The target is a DUF4265 domain-containing protein from Rhizobium, and the binder is a 77-residue minibinder.

Target sequence: MSMPTGRKITLVPRSLTSADLPDPFWEIDLLKEQGYEAPDPARVKFQLSLDIGPVGSAAADTFQCIVVTEELKNTLRGNANIILMDTYSYGKFKENILSIIANCEADTWYGCIVNLRRYFSWEYEGMYSEAEIRRLNDR

Starting binder sequence: MSEFADYLVIIKDENGNVSTEEISSREELEELLEAFIEALERGEVESIKPNFFDPETGKLLYRIKLPGGGIVLIFRL

Folding the sequences together gives this model.
Amino acid sequence: MSMPTGRKITLVPRSLTSADLPDPFWEIDLLKEQGYEAPDPARVKFQLSLDIGPVGSAAADTFQCIVVTEELKNTLRGNANIILMDTYSYGKFKENILSIIANCEADTWYGCIVNLRRYFSWEYEGMYSEAEIRRLNDR
Amino acid sequence: MSEFADYLVIIKDENGNVSTEEISSREELEELLEAFIEALERGEVESIKPNFFDPETGKLLYRIKLPGGGIVLIFRL
Repeated sequence: MSMPTGRKITLVPRSLTSADLPDPFWEIDLLKEQGYEAPDPARVKFQLSLDIGPVGSAAADTFQCIVVTEELKNTLRGNANIILMDTYSYGKFKENILSIIANCEADTWYGCIVNLRRYFSWEYEGMYSEAEIRRLNDR
Repeated sequence: MSEFADYLVIIKDENGNVSTEEISSREELEELLEAFIEALERGEVESIKPNFFDPETGKLLYRIKLPGGGIVLIFRL
């Protein structure tokens, strides 16, 4: 992991969405203070979708994982990437996500992707080939 | 419980009005997606984001963003 000294790309989250939230249309901006708070902080499980890109560019890739509390961890059936919390609050969740993203910063975009893929599923690793996904999003 | 529909389309327009449509076949879904792709090329759709993650918790297939703030969600039933 250790990189030579030099300029690291600063990563910023753009938007966070989840069809599992009470309002599936909500686009949450992690850079703002308001976000999802659960009725029962000990019993939380939702799939998130998060756009992450370099500062100074509109470009971003989409990353996904499951946010889950310890009490519900055993309800997961697969080997999905997860963010595990004892209890959920938006403040703790936001701090966790921003910390993960900062720790994924690297000298190149591909280097950032390699780091981010340790915590998230990357959109170009999904159900479609990289070319098919790029075509759907580029034209 | 779907009554022979395979997919659900939920549309929230820029004014917050929500409408739904059921689609009964993969062919109809593909025709709809082709129309959205053409609209994307014309700038009438902002983005088409497939759900590429095999979800434990949801059945979302596509999230489509419209200029002005409208959103289309497509689910497998």

Everything said here about structure or binding comes from computational structure prediction, not from measurement.

### Design 1: p.Tyr62Phe

If I had to sum up p.Tyr62Phe in a word, it'd be neutral, as far as the predictions can tell. Residue 62 of the binder lies on its fourth strand, and the tyrosine has no lasting contact with the target in the model. Phenylalanine keeps the aromatic ring, drops the hydroxyl, and makes no lasting contact either. The likely reason for the flat result is that the lost polar group was not doing anything at the interface. The parent sequence stays as it was, with Tyr62.

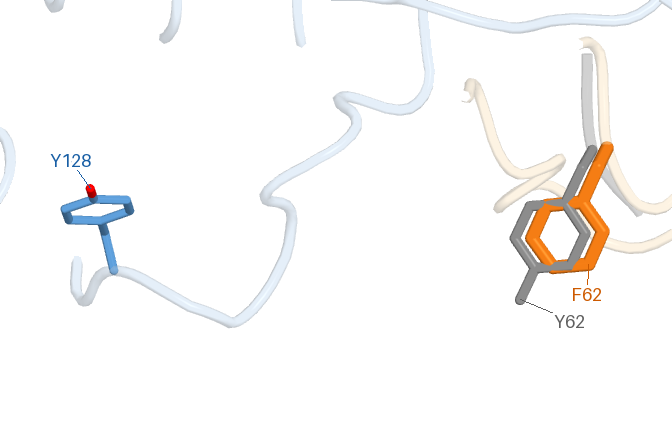
Close-up of p.Tyr62Phe with target residue Tyr128; the old side chain is gray, the new one orange and the target's residues blue. Only one of the repeated predictions is pictured each time, with dashes for its possible hydrogen bonds; the text follows the consensus of the predictions, so the two can differ.

### Design 2: p.Phe53Leu

p.Phe53Leu in the binder is expected to raise affinity for the target. Position 53 sits in a binder loop. In the parent sequence, Phe53 lies against target residues Gln47, Gln64, Cys65, Ile66, Ala80 and Ser121, and its backbone hydrogen-bonds to Gln64. Leu53 keeps only Gln47, Gln64 and Cys65. Nearby, the backbone of binder Pro50 gains a hydrogen bond to Gln64, while Lys49, Glu56 and Thr57 each lose one to the target. On balance contacts are lost, so they don't explain the predicted gain. One possible inference is that a smaller apolar side chain suits this spot better than a bulky ring. Leu53 joins the parent sequence.

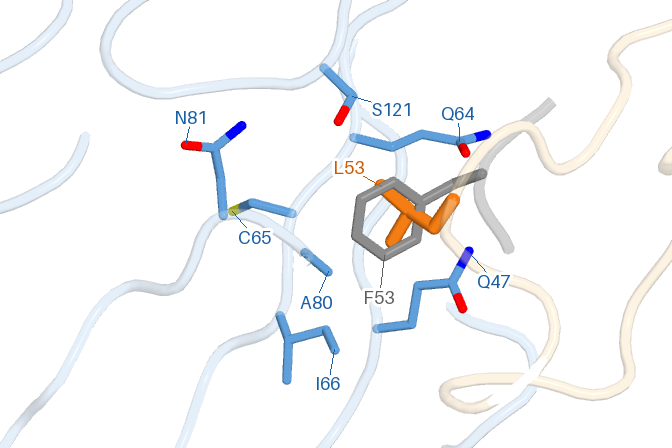
Close-up of p.Phe53Leu with target residues Gln47, Gln64, Cys65, Ile66, Ala80, Asn81 and Ser121.

### Design 3: p.Leu53Phe and p.Thr57Ser

A double loop mutation, p.Leu53Phe with p.Thr57Ser in the binder: by prediction, it weakens binding to the target. Phe53 regains contact with the target's Ala80 and Ser121 on top of Gln47, Gln64 and Cys65, and binder Lys49 regains a hydrogen bond to Thr62. At position 57, threonine rests against Ile66, whereas the smaller serine has only a marginal contact with Asp20. The lost methyl group could matter, as could the returning ring, but this design can't separate the two. The parent sequence keeps Leu53 and Thr57.

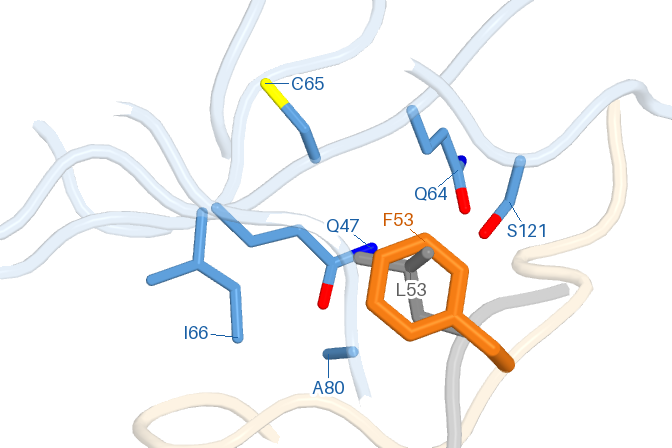
Close-up of p.Leu53Phe with target residues Gln47, Gln64, Cys65, Ile66, Ala80 and Ser121.

### Design 4: p.Phe52Arg and p.Leu73Ala

When p.Phe52Arg and p.Leu73Ala are introduced together into the parent sequence, predicted binding to the target is greatly weakened. Phe52, in the binder loop, covers target residues Thr62, Phe63, Gln64, Ser121, Trp122 and Glu123, and its backbone hydrogen-bonds to Gln64. Leu73, on the fifth strand, rests on Pro24 and Phe25. With both changed, the model no longer places the binder reliably, so there are no new contacts worth reading. The mutations swap a large apolar ring for a charged chain and trim a second apolar side chain. Either loss, or both, could be responsible. Neither is carried forward.

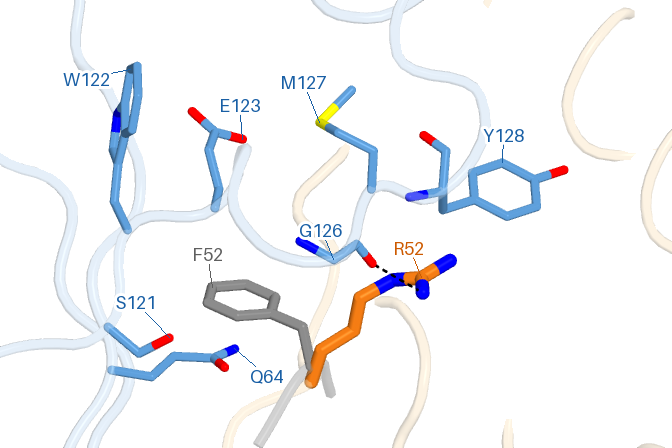
Close-up of p.Phe52Arg with target residues Gln64, Ser121, Trp122, Glu123, Gly126, Met127 and Tyr128.

### Design 5: p.Phe52Met

If I had to sum up p.Phe52Met in a word, it'd be worse, on the computed ranking. Methionine is apolar too, and the backbone hydrogen bond to the target's Gln64 survives. Its side chain, though, reaches only Gln64 and Glu123, giving up Thr62, Phe63, Ser121 and Trp122. Binder Lys49 gains a hydrogen bond to Thr62 and trades its salt bridge with the target's Asp51 for one with Glu123, which evidently doesn't compensate. The inference is that a slim chain covers this patch less fully than a broad aromatic ring. Phe52 stays in the parent sequence.

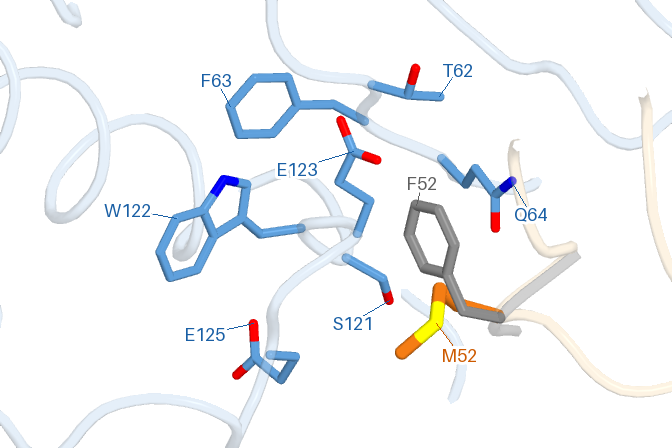
Close-up of p.Phe52Met with target residues Thr62, Phe63, Gln64, Ser121, Trp122, Glu123 and Glu125.

### Design 6: p.Ile10Leu and p.Val18Arg

p.Ile10Leu and p.Val18Arg in the binder are, as a pair, expected to raise affinity for the target. Position 10, on the first strand, touches the target's Phe25 both before and after. Position 18, on the second strand, changes more: valine has no lasting contact, while arginine forms a salt bridge with Asp23 and lies against Phe25. Elsewhere, Lys49 again switches its salt bridge from Asp51 to Glu123 and gains a hydrogen bond to Thr62, while Pro50 loses its backbone hydrogen bond to Gln64. Opposite charges meeting at Asp23 is the most plausible reason, though the two mutations were never tested apart. Both enter the parent sequence.

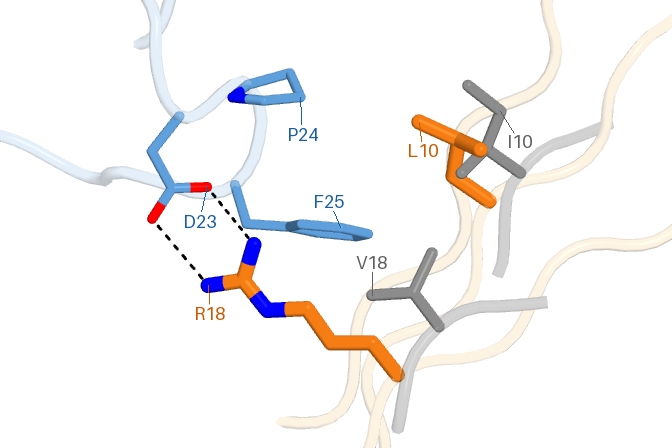
Close-up of p.Ile10Leu and p.Val18Arg with target residues Asp23, Pro24 and Phe25.

### Design 7: p.Phe52Tyr

A change of one hydroxyl group, p.Phe52Tyr in the binder: the prediction is that it weakens binding to the target. Tyrosine retains the ring, yet in the model it touches only Gln64 and Glu123 of the target. Contacts with Thr62, Phe63, Ser121 and Trp122 disappear, and so does the backbone hydrogen bond to Gln64. Since the ring is still there, the added polar group is the likely culprit. The parent sequence keeps Phe52.

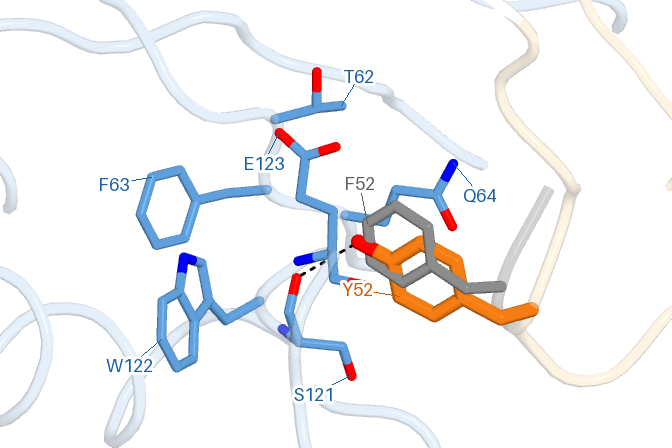
Close-up of p.Phe52Tyr with target residues Thr62, Phe63, Gln64, Ser121, Trp122 and Glu123.

### Design 8: p.Leu60Phe

When p.Leu60Phe is introduced into the parent sequence, predicted binding to the target is improved. Position 60 is in a binder loop, and both side chains rest on the target's Ala19. Other contacts shift: Pro50 regains its backbone hydrogen bond to Gln64, Lys49 now lies against Thr62, and Leu53 reaches Ile66, while Glu56 loses Arg77 and Ile71 loses Glu27. A larger apolar side chain may cover small Ala19 better, but the direct contact list is unchanged and can't confirm it. Phe60 becomes part of the parent sequence.

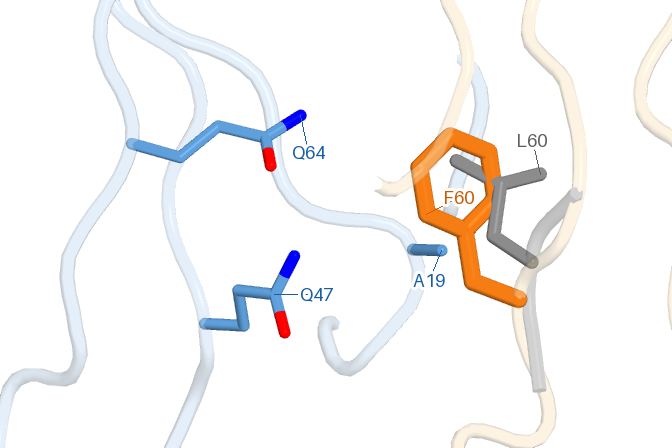
Close-up of p.Leu60Phe with target residues Ala19, Gln47 and Gln64.

### Design 9: p.Leu53Phe

If I had to sum up p.Leu53Phe in a word, it'd be worse, and by a wide margin in the predictions. Here the mutation stands alone. Leu53 now touches the target's Gln47, Gln64, Cys65, Ile66 and Ala80, with a backbone hydrogen bond to Gln64, and Phe53 makes exactly the same contacts. The list therefore doesn't explain the drop. Side-chain size is the obvious difference, and excess bulk is a reasonable guess. Leu53 remains in the parent sequence.

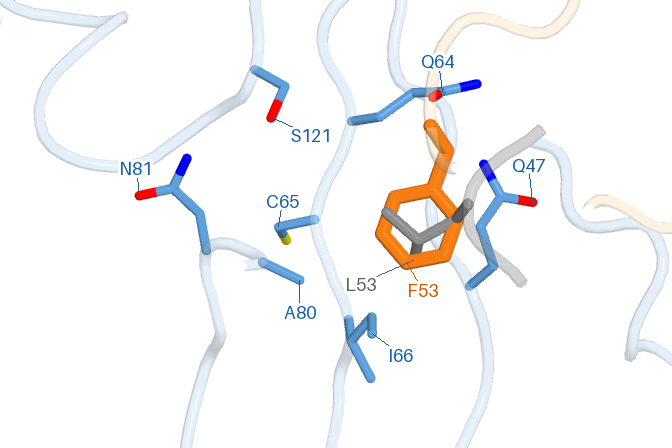
Close-up of p.Leu53Phe with target residues Gln47, Gln64, Cys65, Ile66, Ala80, Asn81 and Ser121.

### Design 10: p.Phe52Tyr

p.Phe52Tyr in the binder is expected to lower affinity for the target, now that it is tried beside Phe60. This time the backbone hydrogen bond to Gln64 holds, but the side chain again touches only Gln64 and Glu123. Neighboring Leu53 also loses the target's Ile66 and Ala80. The same inference applies: a polar hydroxyl fits poorly where a plain ring does well. Phe52 is retained.

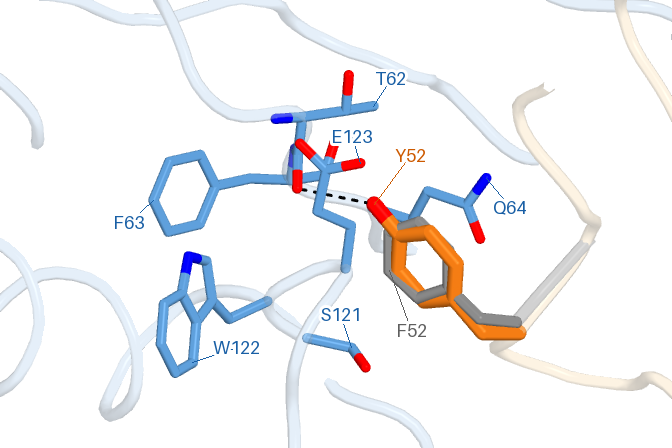
Close-up of p.Phe52Tyr with target residues Thr62, Phe63, Gln64, Ser121, Trp122 and Glu123.

### Design 11: p.Leu53Arg

A charge placed in the loop, p.Leu53Arg in the binder: the models say it greatly weakens binding to the target. Arg53 keeps Gln47, Gln64, Ala80 and its backbone hydrogen bond to Gln64, but loses Cys65 and Ile66. The backbone hydrogen bonds from Pro50 and Phe52 to Gln64 go as well. A likely reason is that arginine brings a positive charge to a partly apolar surface and finds no acidic partner there. The parent sequence is unchanged.

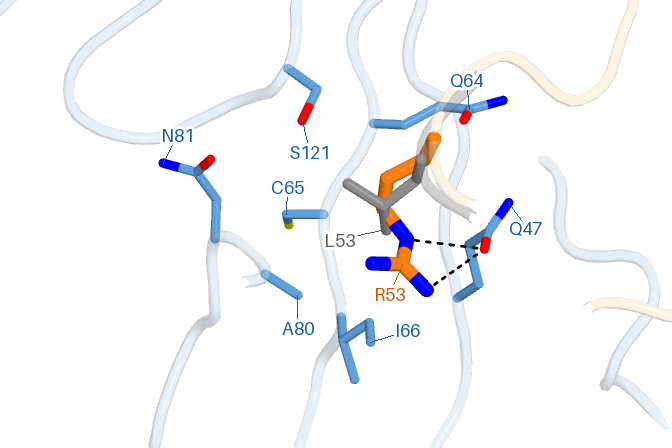
Close-up of p.Leu53Arg with target residues Gln47, Gln64, Cys65, Ile66, Ala80, Asn81 and Ser121.

### Design 12: p.Lys65Arg

When p.Lys65Arg is introduced into the parent sequence, predicted binding to the target is left essentially unchanged. Position 65 is on the fourth strand, where lysine forms a salt bridge with the target's Glu27. Arginine forms the same one. Both side chains are long and positively charged, which probably explains the tie. Lys65 stays.

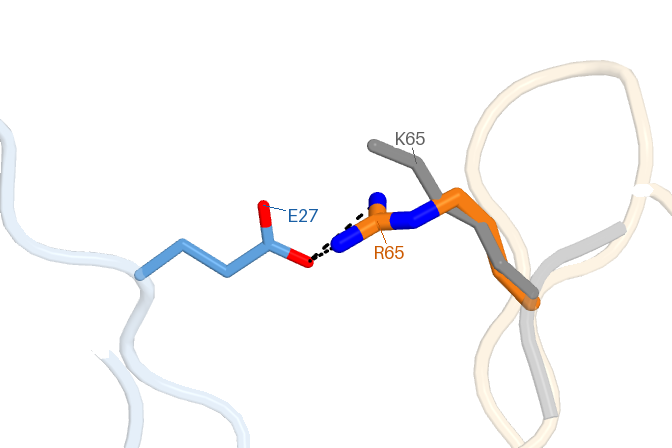
Close-up of p.Lys65Arg with target residue Glu27.

### Design 13: p.Leu53His

If I had to sum up p.Leu53His in a word, it'd be worse, again as a prediction. His53 touches the target's Asn81 and gains a hydrogen bond to Ser121, but gives up Ile66 and the backbone hydrogen bond to Gln64. The new polar contact doesn't appear to repay the loss of an apolar side chain. Leu53 is kept.

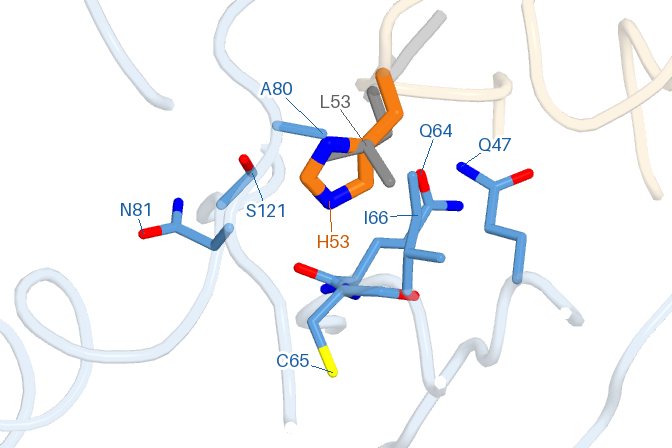
Close-up of p.Leu53His with target residues Gln47, Gln64, Cys65, Ile66, Ala80, Asn81 and Ser121.

### Design 14: p.Pro50Leu

p.Pro50Leu in the binder is expected to lower affinity for the target substantially. Pro50 ends the third strand, just before the key loop, and its backbone hydrogen-bonds to Gln64. Leu50 has only a marginal contact there, and the whole binder shifts in the model. Asn51 swaps its hydrogen bond to Gln47 for backbone ones to Ser49 and Gln64, and Phe52 moves off Thr62 and onto Gln47. The displaced loop may account for the loss, though the contacts don't show why leucine causes it. Pro50 stays.

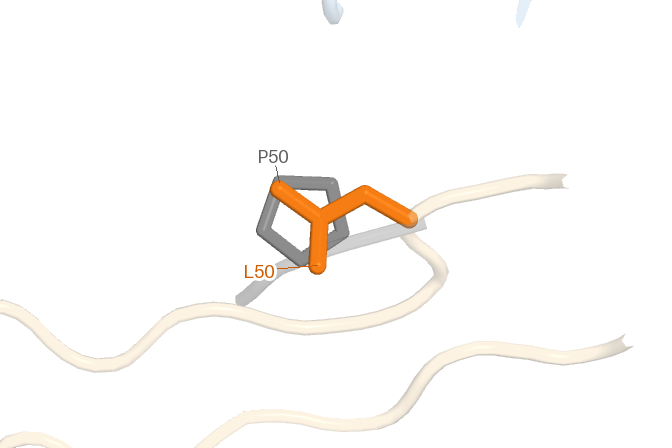
Close-up of p.Pro50Leu, with no target residue close enough to be drawn.

### Design 15: p.Leu53Ile and p.Leu73Ala

Two apolar positions altered at once, p.Leu53Ile with p.Leu73Ala in the binder: the predicted effect is much weaker binding to the target. The model gives no dependable placement, so the new contacts can't be read. Isoleucine is close to leucine in size and polarity, while alanine removes most of the side chain that rests on Pro24 and Phe25. That makes the alanine a natural suspect, but nothing here isolates it. Both leucines stay.

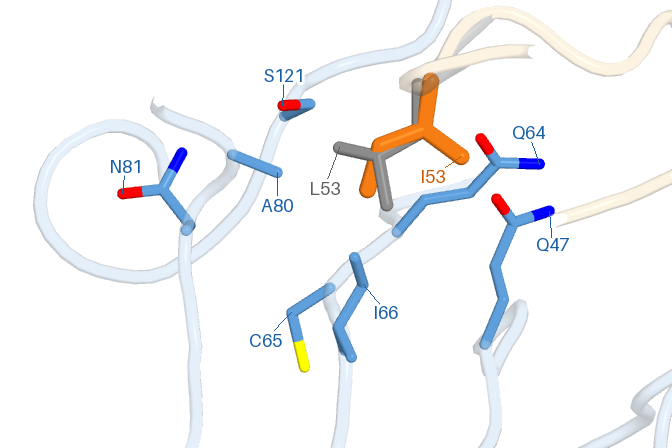
Close-up of p.Leu53Ile with target residues Gln47, Gln64, Cys65, Ile66, Ala80, Asn81 and Ser121.

### Design 16: p.Phe52Val and p.Arg63Tyr

When p.Phe52Val and p.Arg63Tyr are introduced into the parent sequence, predicted binding to the target is greatly weakened. Val52 keeps the backbone hydrogen bond to Gln64 but touches only Gln64 and Glu123. On the fourth strand, Arg63 rests on Thr17, hydrogen-bonds to the backbone of Pro24 and forms a salt bridge with Glu27; Tyr63 keeps Thr17 and has just a hydrogen bond to Glu27. A smaller side chain at 52 and a lost charge at 63 could each contribute. Neither mutation is adopted.

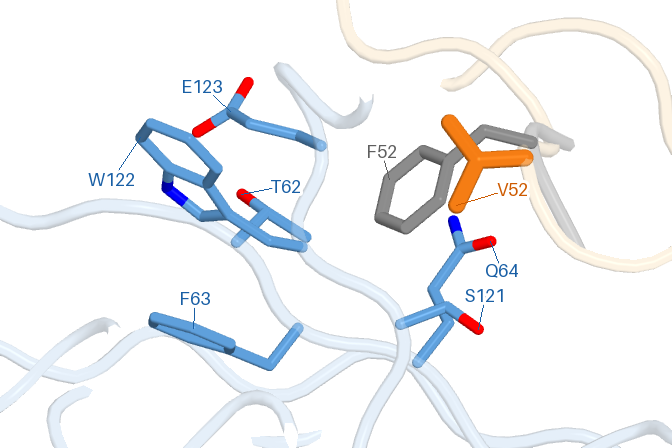
Close-up of p.Phe52Val with target residues Thr62, Phe63, Gln64, Ser121, Trp122 and Glu123.

### The best design

The overall best is Design 8, which carries p.Ile10Leu, p.Val18Arg, p.Phe53Leu and p.Leu60Phe. It is predicted to bind far better than the starting sequence.

Final binder sequence: MSEFADYLVLIKDENGNRSTEEISSREELEELLEAFIEALERGEVESIKPNFLDPETGKFLYRIKLPGGGIVLIFRL

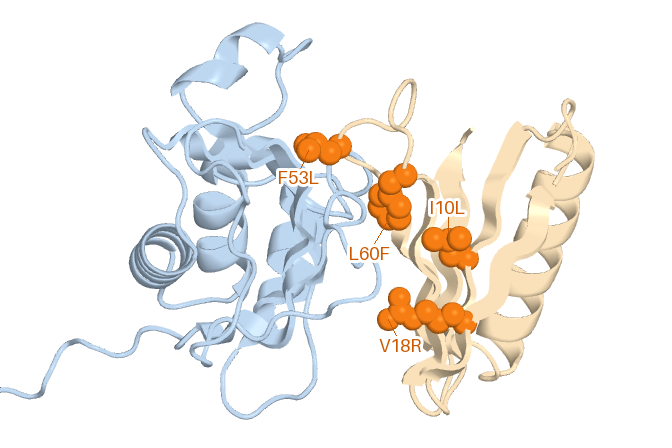
The whole final complex, with the target pale blue, the binder pale orange and the side chains that differ from the start shown as orange spheres.

### What this target wants from a binder

The predictions favor a loop with two different apolar side chains. Position 52 wants phenylalanine, spread over the target's Thr62, Phe63, Gln64, Ser121, Trp122 and Glu123; tyrosine and methionine both fall short alone, and arginine and valine fail in company. Position 53 favors leucine, near Cys65, Ile66 and Ala80. Phenylalanine, histidine and arginine are all predicted to be worse there, and isoleucine remains unresolved. Proline at 50 is best left alone.

Around the target's acidic Asp23 and Glu27, basic side chains look useful. Either lysine or arginine serves at 65, and arginine at 18 comes with a predicted gain, though shared with the change at 10. Arg63 is worth keeping, with less certainty.

Near Phe25 and Ala19, apolar side chains suit the surface: leucine at 10 and 73, and phenylalanine at 60. Cutting Leu73 to alanine is a risk, since both designs containing it do very badly, but each carries a second mutation. Above all, avoid putting charge at 53 or a polar group at 52, and don't judge a mutation by its number of contacts alone.